Nanobody designs against bacterial dihydrofolate reductase

The target was a bacterial dihydrofolate reductase: MTTSKKPRLTLVAAMAANRTIGIENRLPWRLPEDLKHFKAVTLGKPVVMGRKTWDSIGRPLPGRRNIVVTRQQGWRAEGAEAAHSLDEALALAGDVEEVCLIGGAELYRQAMARADKLCLTEIAQPFDGDAHFPAFAAEDWREAAREAAVGAGGLAYAFVEYLRR

The starting nanobody, numbered sequentially like the target, was: EVQLVESGGGLVQAGGSLRLFCAASGFTIGPYFMAWLRQAPGKRREWVAMIDADGSTYYADSVKDRFTISRDNAKNTVSLQMNSLKPEDTAIYFCAADENDDAVRGLNFAHWGQGTQVTVSS

The predicted pose of the binder on its target:
């Protein structure tokens, strides 16, 4: 295909008030509303992830092209496309409207300068963790949407979209 | 009351076999994505085997070709056949379930068993 339009890069994450996104390859909270939201946001779109994130999932996320960024030459996995940089991953995604980057912490950090949109679930309390979403400034990002709710388990959160200013 | 109860753990010699069972009550497993996970002493919890509602199966590289996950929707059970066991398979094994097959991401399953100990001696 010869369309020249670059895909939008959207970072998709759930984070605590202190920006925790995980601990020991798991989420420190239980929020089924966010699992449903994550699937709705990403389904039918290419997802880009680091190899550590791929290893923790252990299989392709269904209904989505799975692109894995790794420095390992010759790395491959059934159901995944390998890339050696974020640029290569975006090129592999090809002629699509949107690419969703789904972690981990280092890849979010690398991608922040390139991202067009942040699709965040902001959990209204802190959680201890060993992985964090990178800090970002309000002067660089405009809040375009916010939907606040309380989960079935009592956990307050909001689905928030930020667009690059 | 929703429960997952694991059984079949124990002590086994390296090279041996064990079969784990997970019995569900309070819900039917038919529409559920089911998984076995394990946690060795001092290690992170990790997935081992997964089975979709349609019967598709997935295995961690470390257990592929040695372990087999299966489901019996009529008996409301999931099992894990573990062959050619190694000392590094020593862990507590957990059964987990969620209707959303993205739950493996972050190990955020709705239902967990309490686990069953598997010890593989050399």
């Amino acid at each position: 295909m010869t369309t020249s339009k670059k895909p939008r890069l959207t970072l998709v994450a759930a984070m605590a008030a202190n920006r925790t996104i995980g601990i020991e390859n798991r989420l420190p909270w239980r929020l089924p509303e966010d699992l449903k939201h994550f699937k709705a946001v990403t389904l039918g779109k290419p997802v880009v992830m680091g190899r550590k994130t791929w290893d923790s999932i252990g299989r392709p996320l269904p209904g989505r092209r799975n692109i894995v960024v790794t420095r390992q030459q010759g790395w491959r996995a059934e159901g995944a496309e390998a890339a050696h940089s974020l640029d290569e991953a975006l090129a592999l995604a090809g002629d699509v409207e949107e690419v969703c980057l789904i972690g981990g912490a280092e890849l979010y950090r690398q991608a922040m300068a390139r991202a067009d949109k942040l699709c965040l679930t902001e959990i209204a309390q802190p959680f201890d963790g060993d992985a964090h979403f990178p800090a970002f400034a309000a002067e660089d990002w405009r809040e375009a949407a916010r939907e606040a709710a309380v989960g079935a388990g009592g956990l307050a959160y909001a689905f928030v979209e930020y667009l690059r200013r | 009351e929703v429960q997952l109860v694991e059984s079949g753990g124990g002590l086994v010699q390296a090279g041996g076999s064990l079969r784990l069972f997970c019995a569900a009550s309070g819900f039917t497993i038919g529409p559920y994505f089911m998984a076995w996970l394990r946690q060795a002493p001092g290690k992170r919890r990790e997935w081992v085997a997964m089975i979709d509602a349609d019967g598709s199966t997935y295995y961690a590289d470390s257990v592929k070709d040695r372990f087999t996950i299966s489901r019996d929707n009529a008996k409301n059970t999931v099992s894990l056949q573990m062959n050619s066991l190694k000392p590094e398979d020593t862990a507590i094994y957990f059964c987990a379930a969620d209707e959303n097959d993205d739950a493996v991401r972050g190990l955020n399953f709705a239902h967990w068993g309490q686990g069953t100990q598997v010890t593989v001696s050399s």

All structures and changes in binding were computed, and none was measured in the laboratory.

Following D101->E and D102->I in the binder's CDR3 loop, the target was predicted to be bound worse than by the starting design. D101 had formed salt bridges with the target's K39 and R59, while D102 had lain against target F38 and K39 and paired with R64. The variant could not be placed reliably. Losing an acid among these basic residues may have hurt, but the two edits were not separated.

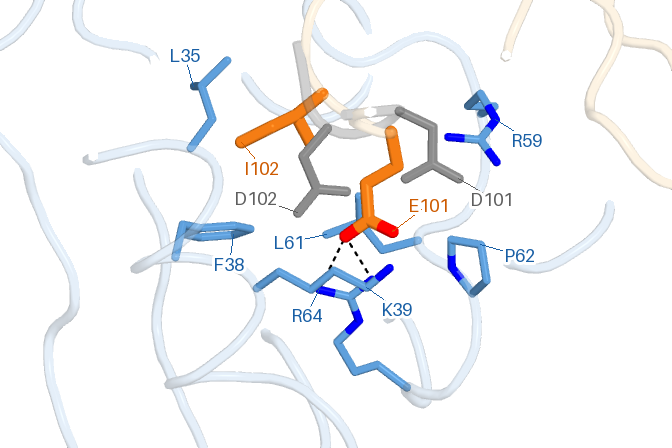
D101->E and D102->I near target F38, K39, R59 and R64, with old side chains gray, new ones orange and target residues blue. Throughout, dashed lines are the polar contacts of just the one model drawn; the discussion ignores those that don't recur across predictions.

Once F33->L was in CDR1, predicted affinity was far lower. F33 had rested against the target's R59, and with leucine no dependable binding mode emerged. An aromatic ring offers arginine a broad, flat face, which leucine apparently could not replace in this setting.

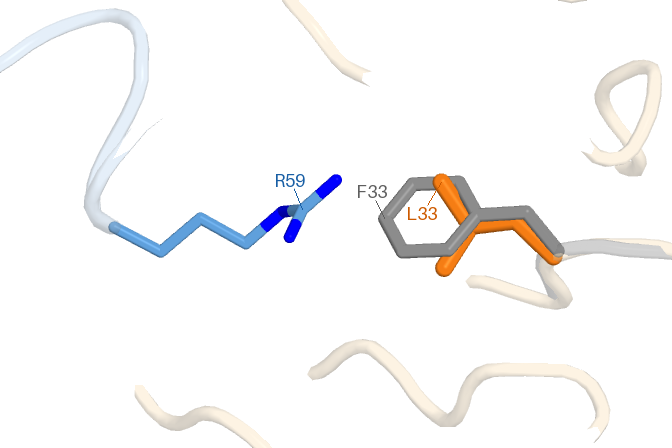
F33->L beside target R59, overlaid on the earlier pose.

Per the model, the CDR3 edits E99->D, D101->E and G106->F together probably left affinity about the same. Position 99 had no lasting contact either way. E101 kept the salt bridge to target K39 and met P62 but lost R59. F106 exchanged a backbone hydrogen bond with target L27 for packing against R26 and L27, and the binder's R105 reached target L61. Gains and losses may have cancelled, and the starting design remained the running best.

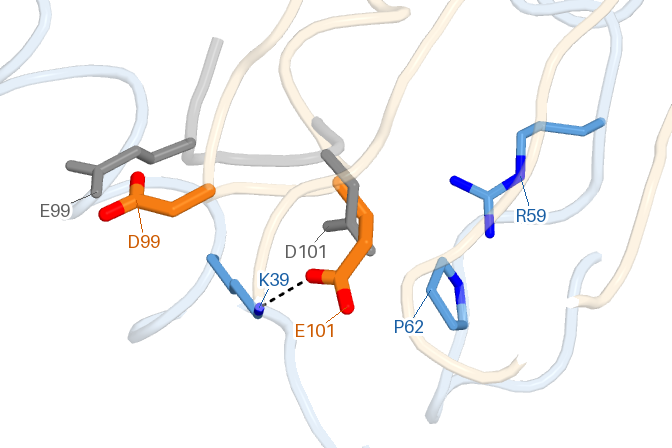
D101->E and E99->D with target K39, R59 and P62.

Following F33->L and D101->V, the target was predicted to be bound better than by the running best. L33 only grazed target R59. V101 gave up the aspartate's salt bridges and packed against target R59 and P62, while Y58 in CDR2 gained a hydrogen bond to R59. Since F33->L alone had been harmful, valine made the difference, perhaps because a compact nonpolar side chain suits proline and the aliphatic stem of arginine. Both edits were carried forward.

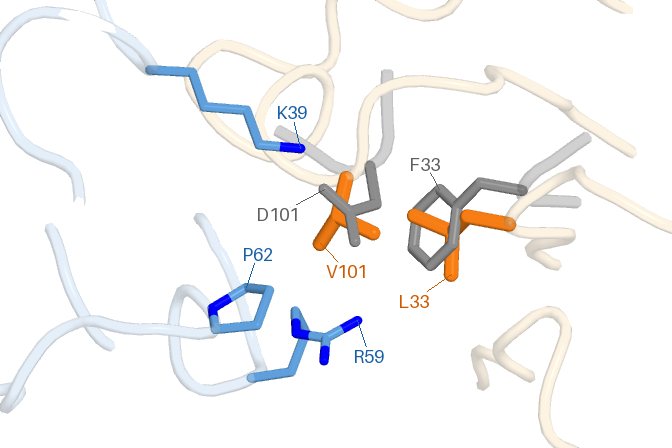
D101->V and F33->L with target K39, R59 and P62.

With N108->Q in CDR3, computed affinity was higher, and the edit was kept. N108 had touched target L27 and R30, with a backbone hydrogen bond to R30. The longer glutamine retained only the L27 contact, so the contacts did not explain the gain.

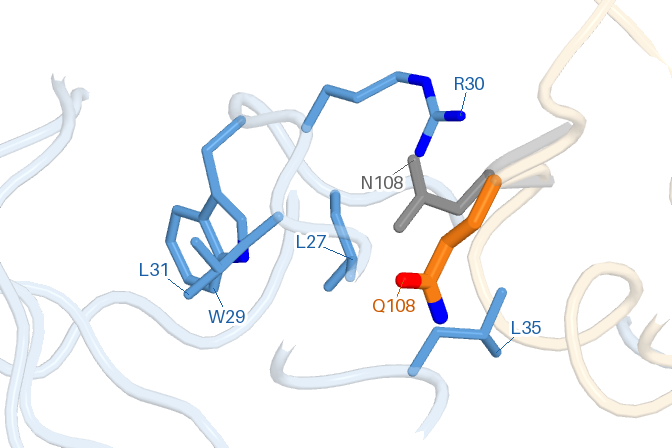
N108->Q near target L27, W29 and R30.

Per the model, V101->D with A110->Q probably lowered affinity sharply. D101 stayed against target P62 and regained a salt bridge to R59, and Q110 leaned on target R30, which alanine had only brushed. However, the binder's Y58 lost its hydrogen bond to R59. The pairing of L33 with D101 had again fared badly, though Q110 may have contributed.

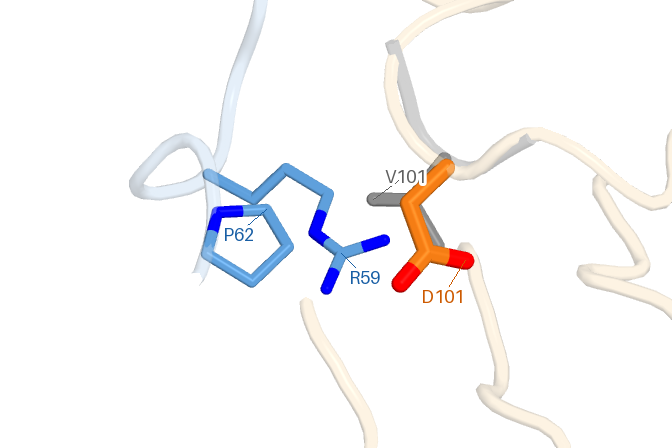
V101->D beside target R59 and P62.

Following A110->D, predicted binding was far weaker than for the running best. A110 had sat at the fringe of target R30, where an acid might seem welcome, yet no reliable complex formed. That faint original contact did not account for the loss.

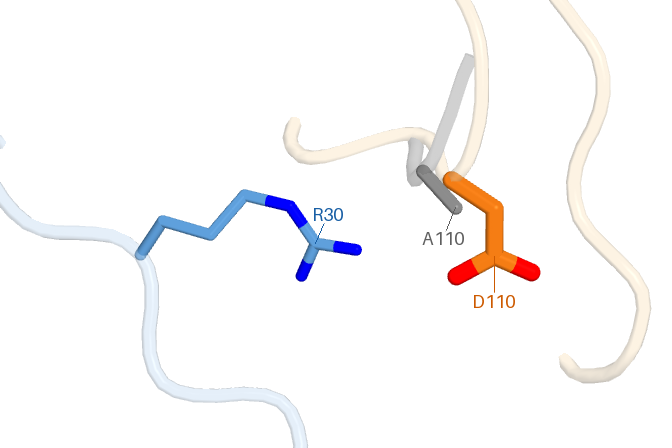
A110->D beside target R30, overlaid on the earlier pose.

Once Y58->T, N100->D and L107->R were in the sequence, expected affinity was far lower, and the binder's placement was uncertain. Y58 had engaged target R59 and P60, N100 had hydrogen-bonded to the backbone of target L35, and L107 had rested on target R26. Threonine lacks tyrosine's reach, and one arginine beside another invites repulsion, but no single edit could be blamed.

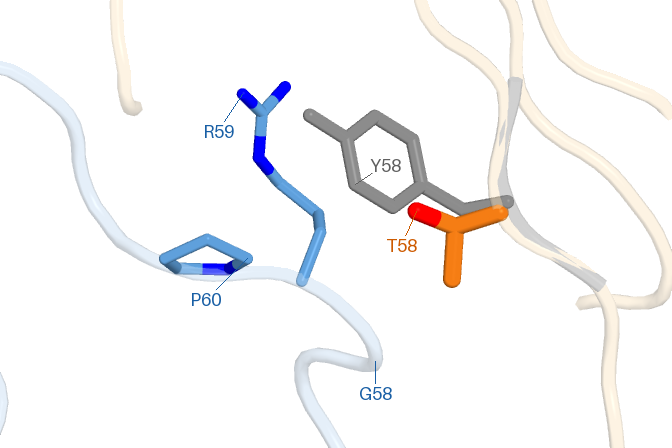
Y58->T near target G58, R59 and P60, overlaid on the earlier pose.

In the model, N100->D, V101->D and L107->W together greatly reduced affinity. The original residues had contacted the target's L35, P62 and R26, respectively, and no trustworthy pose showed what their replacements did. Binder positions 98 to 102 were now all acidic, which may have strained the loop.

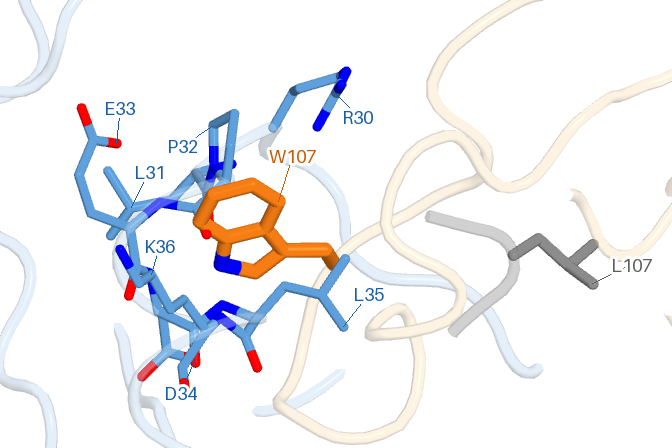
L107->W with target R30, P32 and L35, overlaid on the earlier pose.

Following N100->D alone, the target was predicted to be bound far worse, with no settled pose. Asparagine can donate a side-chain hydrogen bond and aspartate cannot, so the link to the target's L35 backbone was plausibly lost. The edit also added charge close to the binder's own D98 and E99.

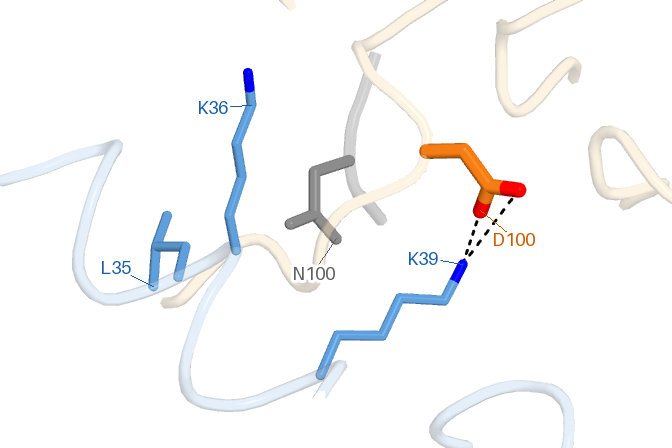
N100->D near target L35, K36 and K39.

With V101->D and A110->D in place, computed affinity was far lower. The edits put charges where valine had met target P62 and alanine had skimmed target R30, and the new contacts could not be assigned. A110->D had already been enough to cause a large loss by itself.

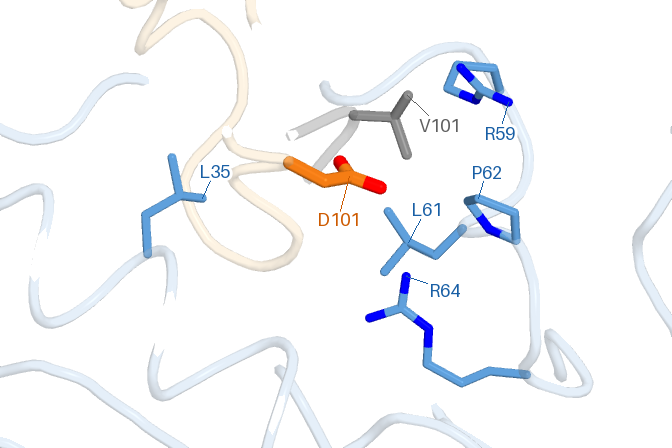
V101->D near target R59, P62 and R64, overlaid on the earlier pose.

Per the model, D102->S probably cut affinity severely. D102 had packed against target F38 and formed a salt bridge with R64. Serine held no stable contact, and the binder adopted a different pose, suggesting that this aspartate anchored the loop.

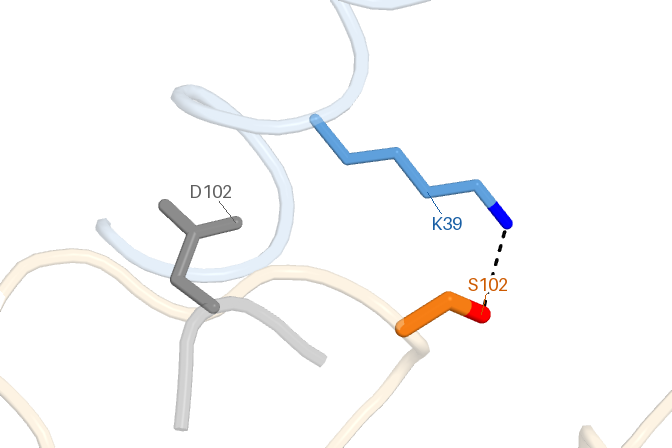
D102->S near target K39, with the old binder overlaid on the new pose.

Following D98->L, V104->E and G106->Y, modelled binding was far worse and had no clear geometry. D98 had scarcely reached target L35, but V104 had packed against target I57 and R59, and G106 had bonded backbone to backbone with target L27. A charge against isoleucine or added bulk in the loop could have been costly, although an earlier design had tolerated phenylalanine at 106.

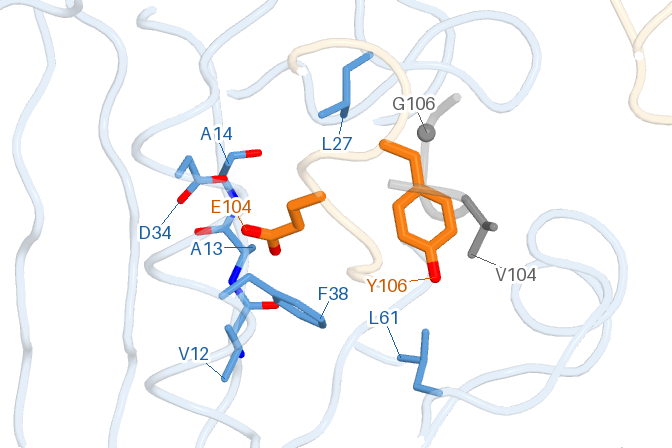
V104->E and G106->Y near target L27, D34 and F38, overlaid on the earlier pose.

Once N100->D and L107->W were in the sequence, predicted affinity was far lower. The former contacts with target L35 and R26 gave way to an uncertain arrangement. Tryptophan thus did not make up for the loss seen with N100->D alone.

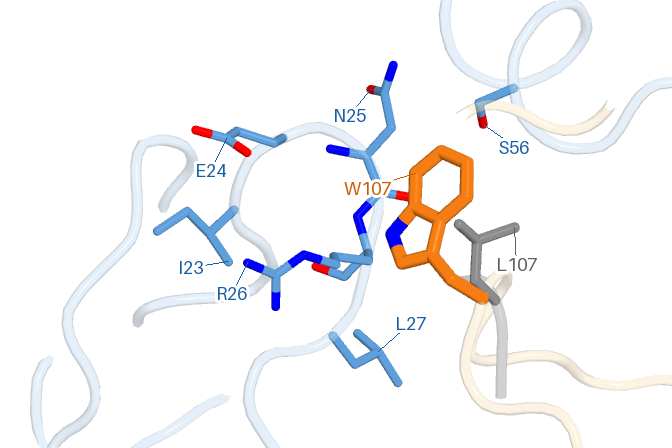
L107->W near target N25, R26 and S56, overlaid on the earlier pose.

According to the model, V104->A, Q108->N and F109->Y probably lowered affinity steeply, leaving the complex ill defined. Alanine offered less surface to target I57 and R59, asparagine reversed the earlier gain beside target L27, and tyrosine added a hydroxyl to a ring that had only grazed target R30. Their separate effects were unknown.

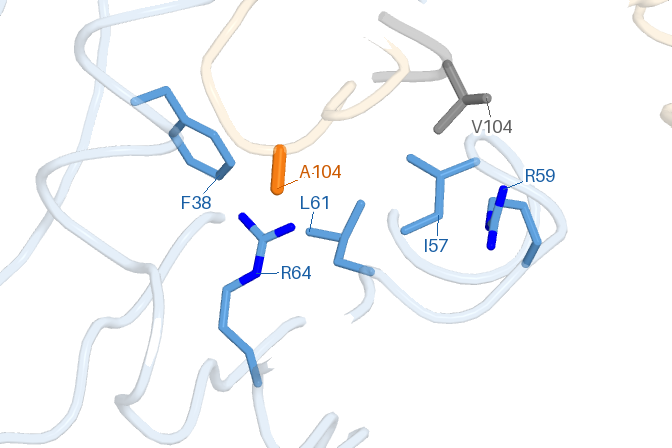
V104->A near target F38, I57 and R59, overlaid on the earlier pose.

Following N100->D and V101->D, the target was expected to be bound far worse than by the running best. The edits removed the amide at target L35 and the nonpolar side chain at target P62, and no credible pose resulted. Crowding of acids within CDR3 was again a possible cause.

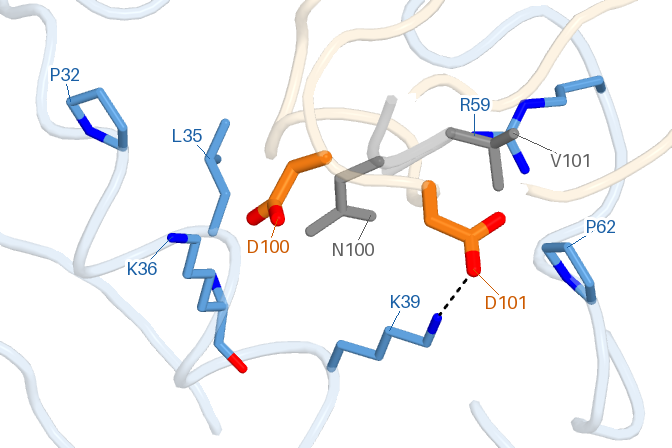
N100->D and V101->D with target L35, K39, R59 and P62.

With N100->D and A110->D present, computed affinity was far lower. The replaced residues had lain by target L35 and R30, and the variant could not be positioned with confidence. Each edit had been damaging alone, and neither compensated for the other.

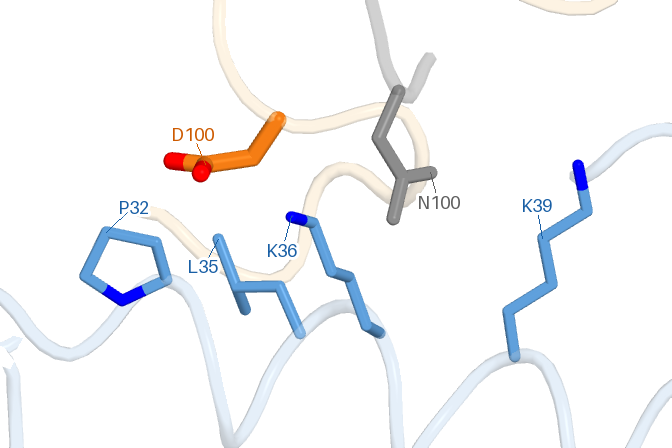
N100->D near target P32, L35 and K39.

Per the model, D98->G, N100->D and L107->W probably boosted affinity, and all three were kept. G98 lost the marginal contact with target L35. D100 still lay against L35 but traded its hydrogen bond there for a salt bridge to target K39. W107 extended from target R26 to N25 and hydrogen-bonded to the backbone of target S56, while the binder's E99 gained a salt bridge to target R30. The other two edits had fared very badly without D98->G, so glycine was decisive in this combination. It may have relieved repulsion within the loop or let the backbone turn the remaining acids toward their partners.

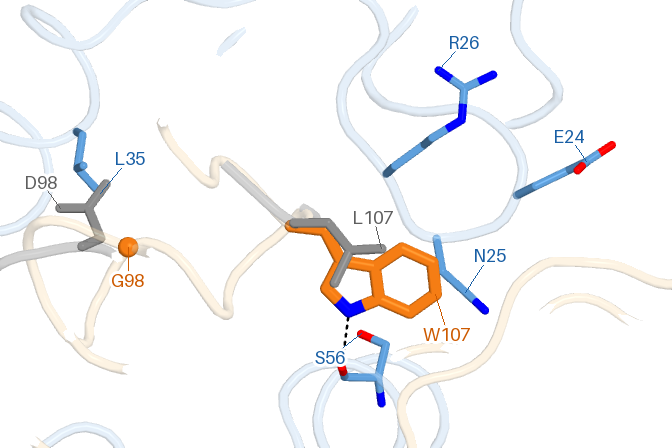
L107->W and D98->G with target N25, R26, L35 and S56.

This design was the best overall, carrying F33->L, D98->G, N100->D, D101->V, L107->W and N108->Q. It was predicted to bind far better than the start, with moderate confidence in the modelled interface. Its sequence was: EVQLVESGGGLVQAGGSLRLFCAASGFTIGPYLMAWLRQAPGKRREWVAMIDADGSTYYADSVKDRFTISRDNAKNTVSLQMNSLKPEDTAIYFCAAGEDVDAVRGWQFAHWGQGTQVTVSS

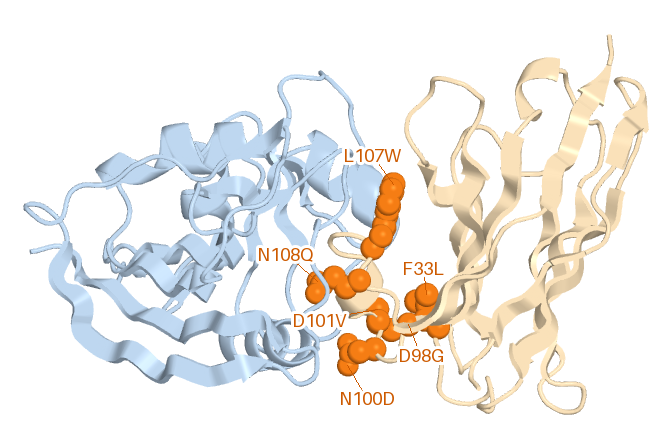
The whole final complex, with the target pale blue, the binder pale orange and side chains that differ from the start as orange spheres.

The predictions favored a CDR3 that combined well-placed acids with nonpolar packing. Acids at binder positions 99, 100 and 102 paired with target R30, K39 and R64, respectively. Valines at 101 and 104 covered target P62, R59 and I57, and the binder's R105 lay against target F38 and I57. Glycine at 106, tryptophan at 107 and glutamine at 108 held the target loop from N25 to R30. Outside CDR3, the binder's D52 and Y58 engaged target R59, and framework W47 bonded to the backbone of target D55.

The predictions disfavored removing the acid at 102, placing one at 110, combining L33 with D101, and introducing D100 while D98 remained. Although the site was rich in basic residues, added negative charge was favored only when the rest of the loop could accommodate it.